Q: The target is a hydrogenase maturation protease from an Acidobacteriota bacterium: MIEKPIVVAALGSPMASDDAVGLHLLKKMDTFSGNIEKKFWADVDGLTLAQELMDLEHRAVFLIDCADMGIPPGETRTFNQNALKLSSSSVSTHGFGVQEALQLVSALGCSIDARIYGVQPFDCSPSTRMTSEMEARFPAILLACRKSIEAFILEKTCA

The starting minibinder is: MSFREFVRAFYGKVRDPDKKEFVLRLMRALEKRYPDASDEELMEKFLEVVELYEEFMEERRRAAQ

Predicted starting complex, target first:
Amino acid sequence: MIEKPIVVAALGSPMASDDAVGLHLLKKMDTFSGNIEKKFWADVDGLTLAQELMDLEHRAVFLIDCADMGIPPGETRTFNQNALKLSSSSVSTHGFGVQEALQLVSALGCSIDARIYGVQPFDCSPSTRMTSEMEARFPAILLACRKSIEAFILEKTCA
Amino acid sequence: MSFREFVRAFYGKVRDPDKKEFVLRLMRALEKRYPDASDEELMEKFLEVVELYEEFMEERRRAAQ
């Protein structure tokens, strides 16, 4: 039986300034060291996100999300799904965010293996453009995010 | 009582439009996830998840103040 690819998914709104950063990051990543499926979940609400995640049951999933984590703007943190309580102040306008979606997925008896790469925004006011501050940080974040994804791929393929 | 009859009764008592939408989408998600579950099993899971949703929305209201 052929193993399904690792999923790398980006969340965000292209209409909410820095909230689009994950979408932009993943769009700039052309190749990976393993068998990868890319997904772009623009403007999805938390229940839609939970449904998409349930369709990925038993998959390894790397999520790129823009969230208020209480850290300096432009900084990033990586979470496993058990540490999601650290992102209680989502900037999402769609009800509830990735933390709550993963909790729903678990409550519905669905097992996935998720890692979250969080990016702290400068501003998520309505705009089709990221802040100039996020644009300035983007190349460094891209490198760091790519390294985090490659580490995840290695972990899930070296059993 | 069938699971759909239960959800319809629950829906009729909900005033919050966002919660109304959540309830209908949850019903469909549970039927898709558990096509062979009994009505009683579906109703139990439904209530469990609605309670979790209420906790999420309560936390968000506090954070917004």

A: Every structure and binding outcome here comes from computed predictions rather than measurements.

Q: In the binder's third helix, L52 rests on the target's L104, and F56 on its F96, E100, Q103 and L104. Are L52F and F56S predicted to make the binder engage more strongly?

A: No, less strongly, and no reliable pose emerges. Serine probably leaves the target's F96 and L104 uncovered, though the bulkier F52 may also contribute.

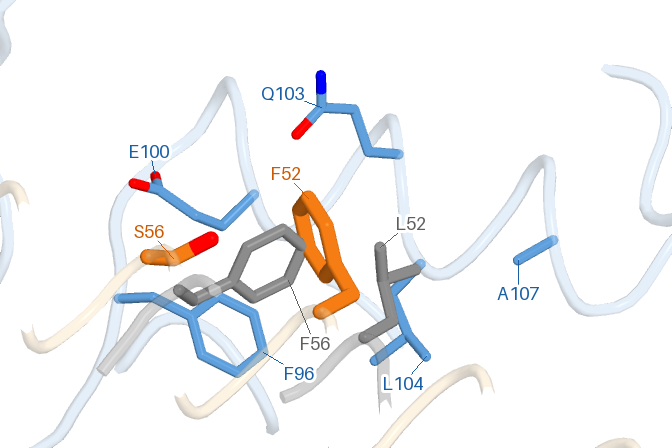
Binder mutations L52F and F56S near target F96, E100, Q103 and L104, with old side chains gray, new ones orange and target residues blue. Dashes in these pictures mark polar contacts in a single prediction; the text follows the consensus of the predictions, so the two can differ.

Q: Loop residue Y34 hydrogen-bonds to the target's L108 backbone. R60, in helix 3, touches its G95 and F96 and pairs with E100. Say whether Y34I with R60T raises predicted binding.

A: It doesn't; it lowers it, leaving the pose uncertain. Isoleucine lacks tyrosine's hydroxyl, and threonine lacks arginine's reach and charge. Either loss could matter.

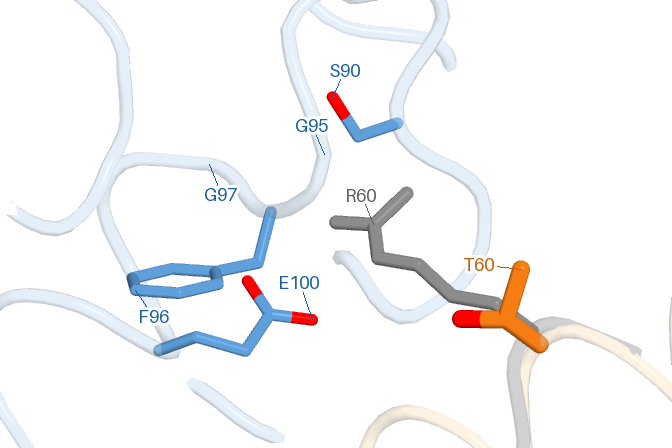
R60T, laid onto the earlier pose, near target G95, F96 and E100.

Q: In helix 2, R25 contacts the target's D45, L47 and T48, while R33 pairs with its E57 and hydrogen-bonds to the L108 and G109 backbone. Can I order R25K with R33T without losing binding?

A: No, predicted binding drops, with no dependable placement. Lysine keeps the charge, but neither replacement offers arginine's array of hydrogen-bond donors, which may explain it.

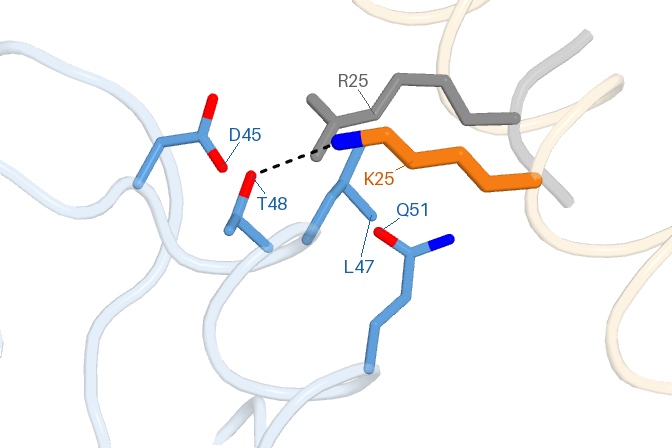
R25K near target D45, L47 and T48.

Q: F10, in helix 1, has no steady target contact, while F56 lies against the target's F96 and L104. Would F10L with F56Q outcompete the working design, still the starting sequence?

A: No, it is predicted to lose, and its pose is unresolved. Polar glutamine may cover that greasy patch poorly, or F10L may disturb the binder's fold.

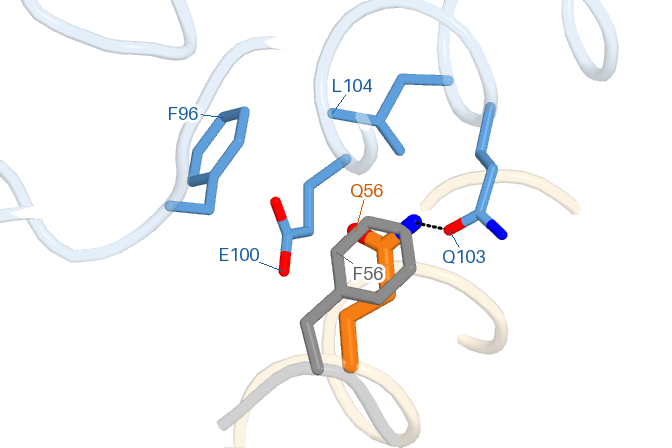
F56Q near target F96, E100, Q103 and L104.

Q: R33 has its salt bridge to the target's E57, and E48, in helix 3, only grazes its A107. Tell me plainly whether R33Q with E48R helps or harms.

A: Neither, really, in the predictions. Q33 gives up the bridge but hydrogen-bonds to the target's M54 backbone. R48 bonds to its A107 backbone, which the binder's K45 releases. Gains and losses seem to cancel, so the working design stays.

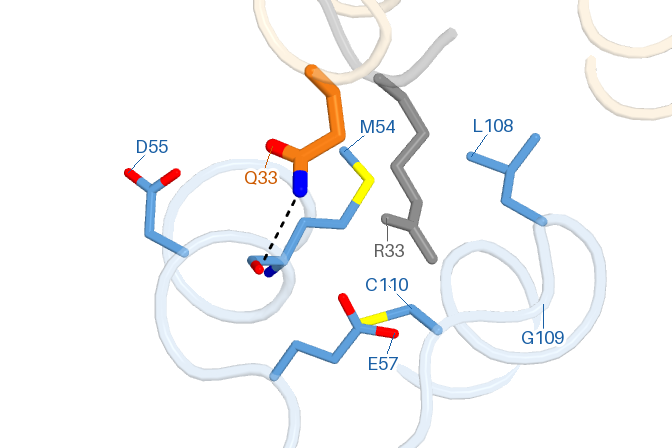
R33Q near target M54, E57, L108 and G109.

Q: Will R33T and F56Y, replacing the arginine at the target's E57 and the ring on its F96, strengthen modelled binding?

A: No, they weaken it, and the binder finds no convincing position. Threonine is probably too short for arginine's contacts, and tyrosine's hydroxyl may fit poorly.

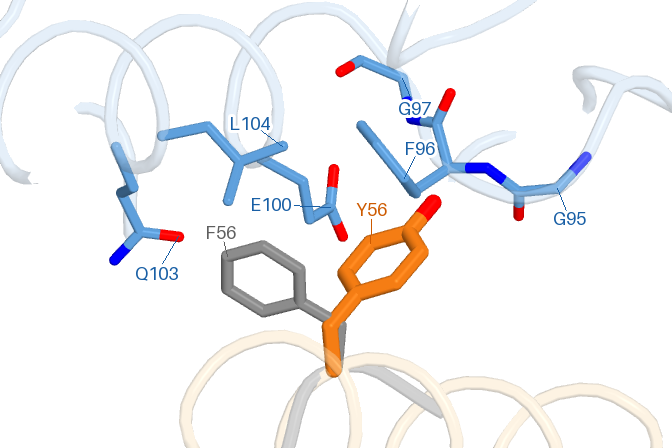
F56Y, laid onto the earlier pose, near target F96, E100 and L104.

Q: K45, in helix 3, hydrogen-bonds to the target's A107 backbone, and F56 covers its F96 and L104. Say whether K45E with F56L raises predicted binding.

A: It doesn't; binding is about flat, and neither is kept. The binder sits differently, with E45 making no lasting contact and L56 touching the target's G46, L47, F96 and L104. Leucine may compensate by finding other nonpolar partners.

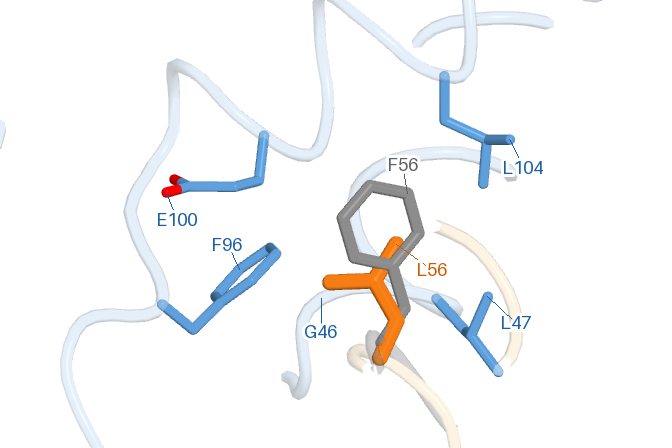
F56L near target G46, L47, F96 and L104, with the old binder laid onto the new pose.

Q: L30, in helix 2, leans on the target's L108, and F56 on its F96 and L104. Can I safely order L30H with F56K?

A: No, binding is expected to drop, and no trustworthy pose appears. Both put polar groups against hydrocarbon, probably shedding water for little return.

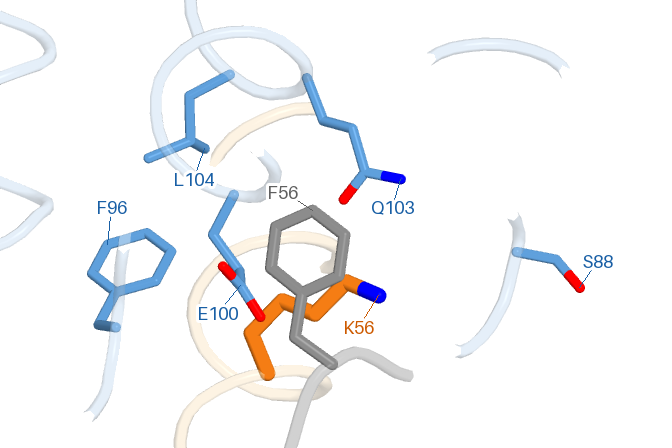
F56K near target F96, E100 and L104.

Q: R25 bridges to the target's D45, touches L47 and hydrogen-bonds to T48. V49, in helix 3, touches its L108. Would R25M with V49L outcompete the working design?

A: Yes, the predictions say it would. M25 trades the polar bonds for packing on the target's L47 and Q51, and L49 reaches both A107 and L108. Fuller nonpolar contact plausibly outweighs the lost salt bridges, including one from the binder's K32 to the target's D55. Both mutations enter the working design.

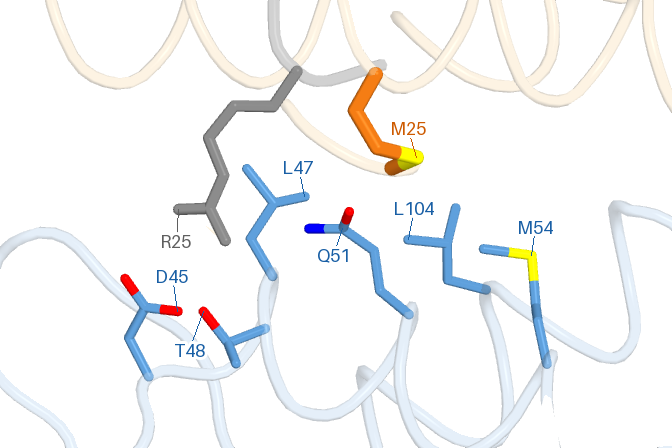
R25M near target D45, L47, T48 and Q51.

Q: M25 now rests on the target's L47 and Q51, and F56 on its F96, E100 and Q103. Does M25R with F56L help or harm?

A: It harms predicted binding. R25 regains the bridge to the target's D45 and several hydrogen bonds, but both L56 and the binder's Y53 lose the target's F96. The restored polar bonds apparently cannot offset the lost packing.

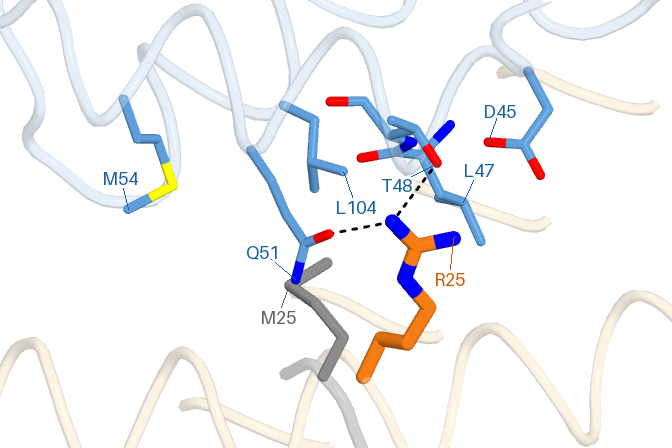
M25R near target D45, L47, T48 and Q51.

Q: K45 bonds to the target's A107 backbone, while L52 now just brushes its Q103, L104 and A107. Will K45P with L52S tighten modelled binding?

A: No, it becomes far weaker, with no reliable pose. Proline can disrupt a helix and serine removes nonpolar bulk, so helix 3 may be compromised.

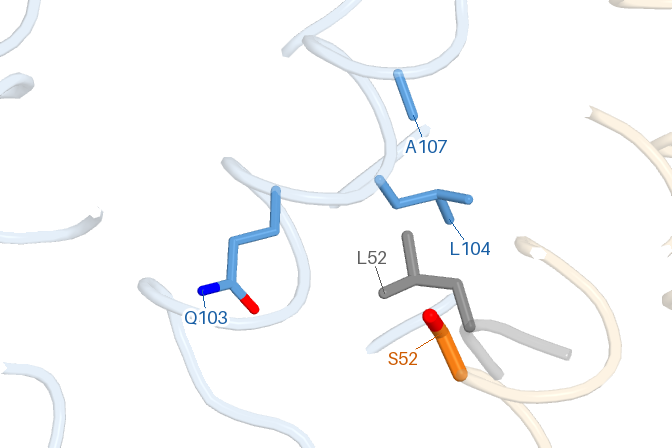
L52S near target Q103, L104 and A107.

Q: L26, in helix 2, grazes the target's L108, and L52 skims its L104. Say whether L26K with L52V raises predicted binding.

A: It doesn't; it lowers it sharply, and the placement is uncertain. Such light contacts hardly explain that. Lysine may bury a charge, and β-branched valine suits helices less well.

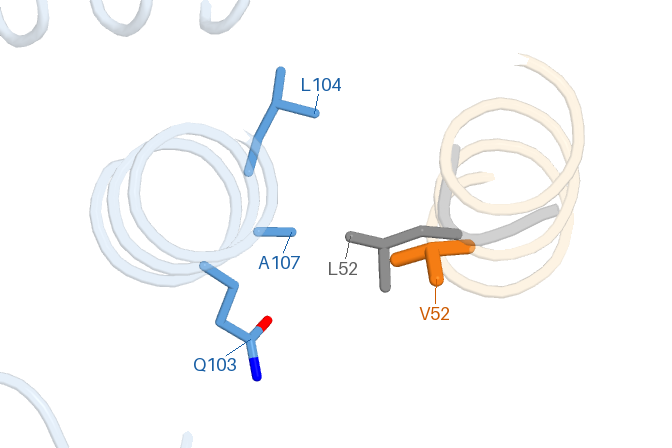
L52V, laid onto the earlier pose, near target Q103, L104 and A107.

Q: R33 links the target's E57 with its L108 and G109 backbone, and L49 sits against its A107 and L108. Can I order R33Y with L49W without worry?

A: No, predicted binding falls steeply, without a credible pose. Tyrosine cannot form the salt bridge, and tryptophan may be too large.

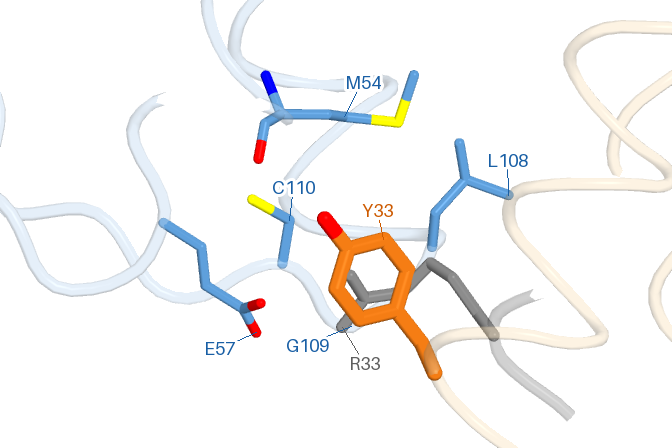
R33Y near target E57, L108 and G109.

Q: E21, in helix 2, touches the target's L47 and started out close to its D45. Would E21R outcompete the working design?

A: Yes, it is predicted to. R21 keeps the L47 contact, forms a salt bridge with D45 and hydrogen-bonds to the target's T48. Likely repulsion becomes attraction, recovering the bonds R25 once made while M25 stays. E21R is carried forward.

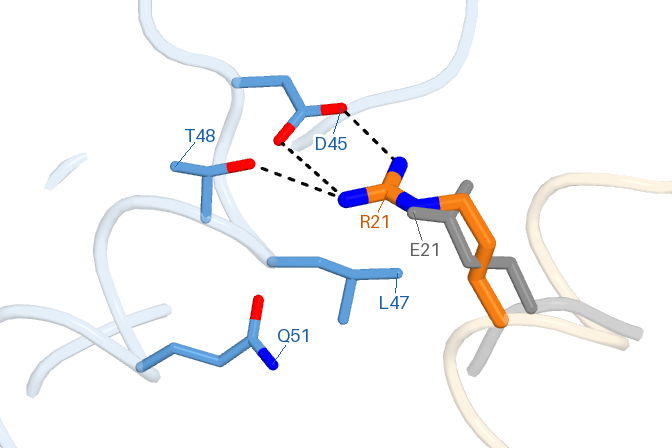
E21R near target D45, L47 and T48.

Q: L49 nestles against the target's A107 and L108. Does L49W alone help or harm?

A: It harms predicted binding greatly, and no pose is dependable. The space seems to accommodate valine or leucine but not an indole ring, which could also account for the loss alongside R33Y.

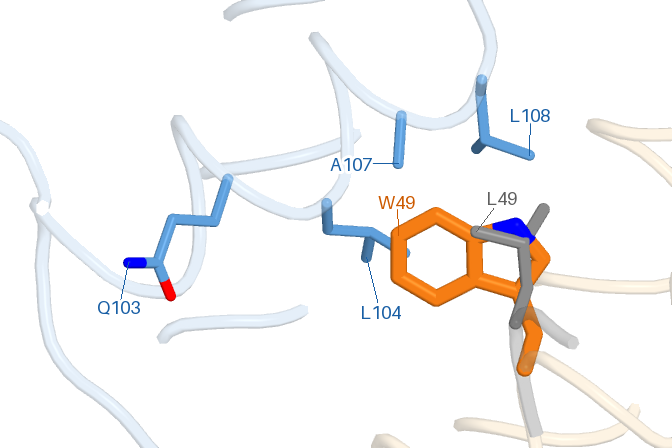
L49W near target A107 and L108.

Q: R21 contacts the target's D45, L47 and T48. Is R21L predicted to engage more strongly?

A: No, less strongly. L21 makes neither polar bond and only brushes L47. This supports the idea that the position benefits from charge and reach.

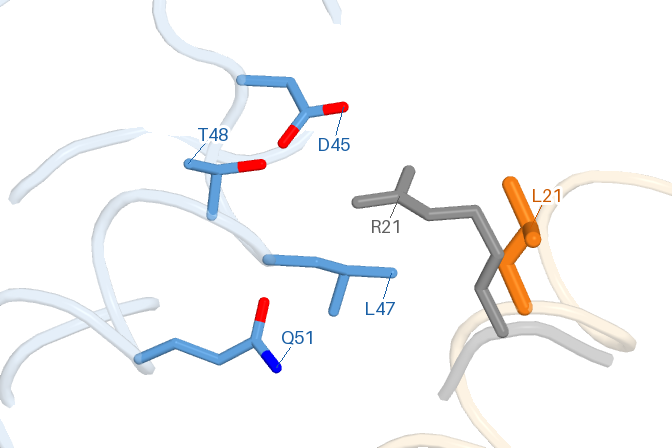
R21L near target D45, L47 and T48.

Q: A29, in helix 2, tucks against the target's L108, and L52 lightly touches its L104. Say whether A29R with L52I raises predicted binding.

A: It doesn't; it lowers it greatly, leaving the pose unresolved. Arginine may crowd a tight spot, or isoleucine's branching may fit helix 3 poorly.

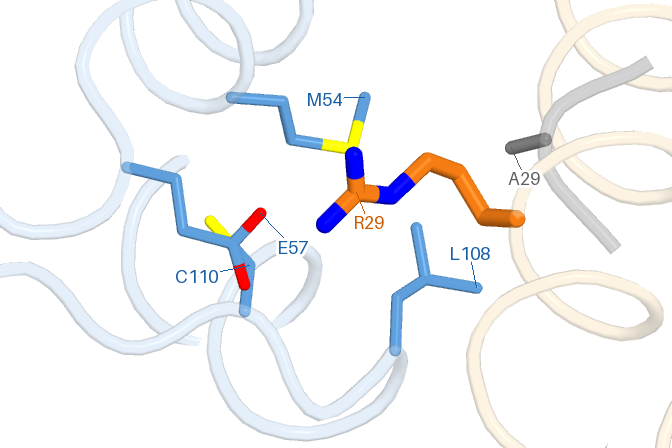
A29R near target M54, E57 and L108.

Q: L52 has only glancing contact with the target's Q103, L104 and A107. Can I order L52A by itself without losing binding?

A: No, a large drop is predicted, with no convincing pose. The contacts don't explain it. Since alanine favors helices, leucine's bulk is probably what matters, perhaps by bracing neighboring side chains.

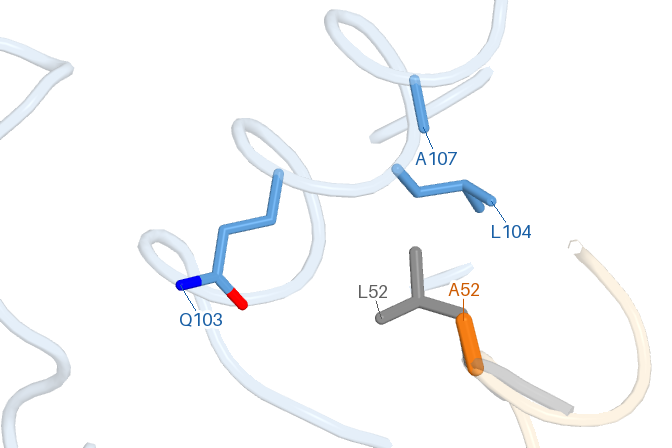
L52A, laid onto the earlier pose, near target Q103, L104 and A107.

Q: G12, in helix 1, has no steady target contact, and M25 currently touches the target's Q51 and M54. Would G12D with M25W outcompete the working design?

A: Yes, in the predictions it would. W25 spans the target's L47, A50, L104 and L108 and hydrogen-bonds to Q51, while the binder's M57 gains contact with the target's F96. The indole plausibly fills a hollow between two target helices. D12 stays off the target but might steady helix 1, so credit cannot be separated. Both are kept.

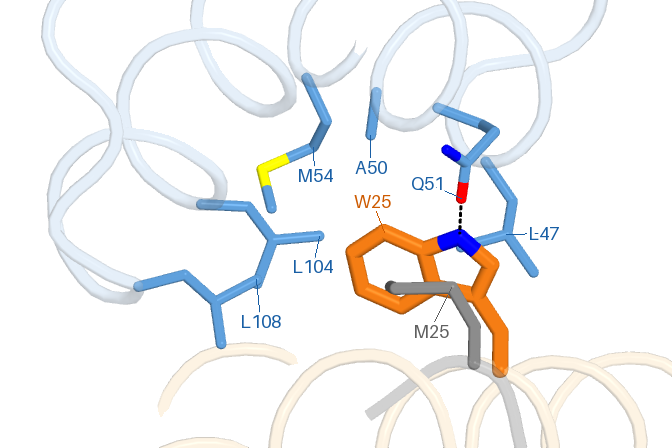
M25W near target L47, A50, Q51, L104 and L108.

Q: Which design is best overall?

A: The one carrying G12D, E21R, R25W and V49L, predicted to bind far better than the start, with a confidently modelled interface: MSFREFVRAFYDKVRDPDKKRFVLWLMRALEKRYPDASDEELMEKFLELVELYEEFMEERRRAAQ

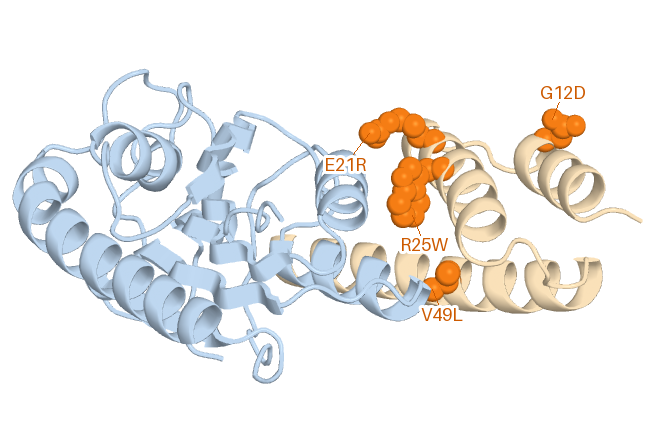
The final complex, with the target pale blue, the binder pale orange and side chains that differ from the start as orange spheres.

Q: What does this target want from a binder?

A: The predictions favor a nonpolar center bordered by arginines. On the binder, that means tryptophan at 25 across the target's L47, A50, L104 and L108, with F22 alongside. Small A29 and medium-sized L30 and L49 surround the target's L108, while Y53, F56 and M57 cover its F96. Leucine is favored at 52 despite its light contact.

At the edges, the binder's R21, R33 and R60 pair with the target's D45, E57 and E100, and its Y34 and K45 hydrogen-bond to the target's backbone. The single-mutation evidence covers only 21, 49 and 52; the other preferences rest on paired mutations or modelled contacts.

The predictions argue against glutamate or leucine at binder position 21, tryptophan at 49 and shrinking L52. More tentatively, they discourage polar residues at 26, 30 or 56, arginine at 29, threonine at 33 and proline within helix 3.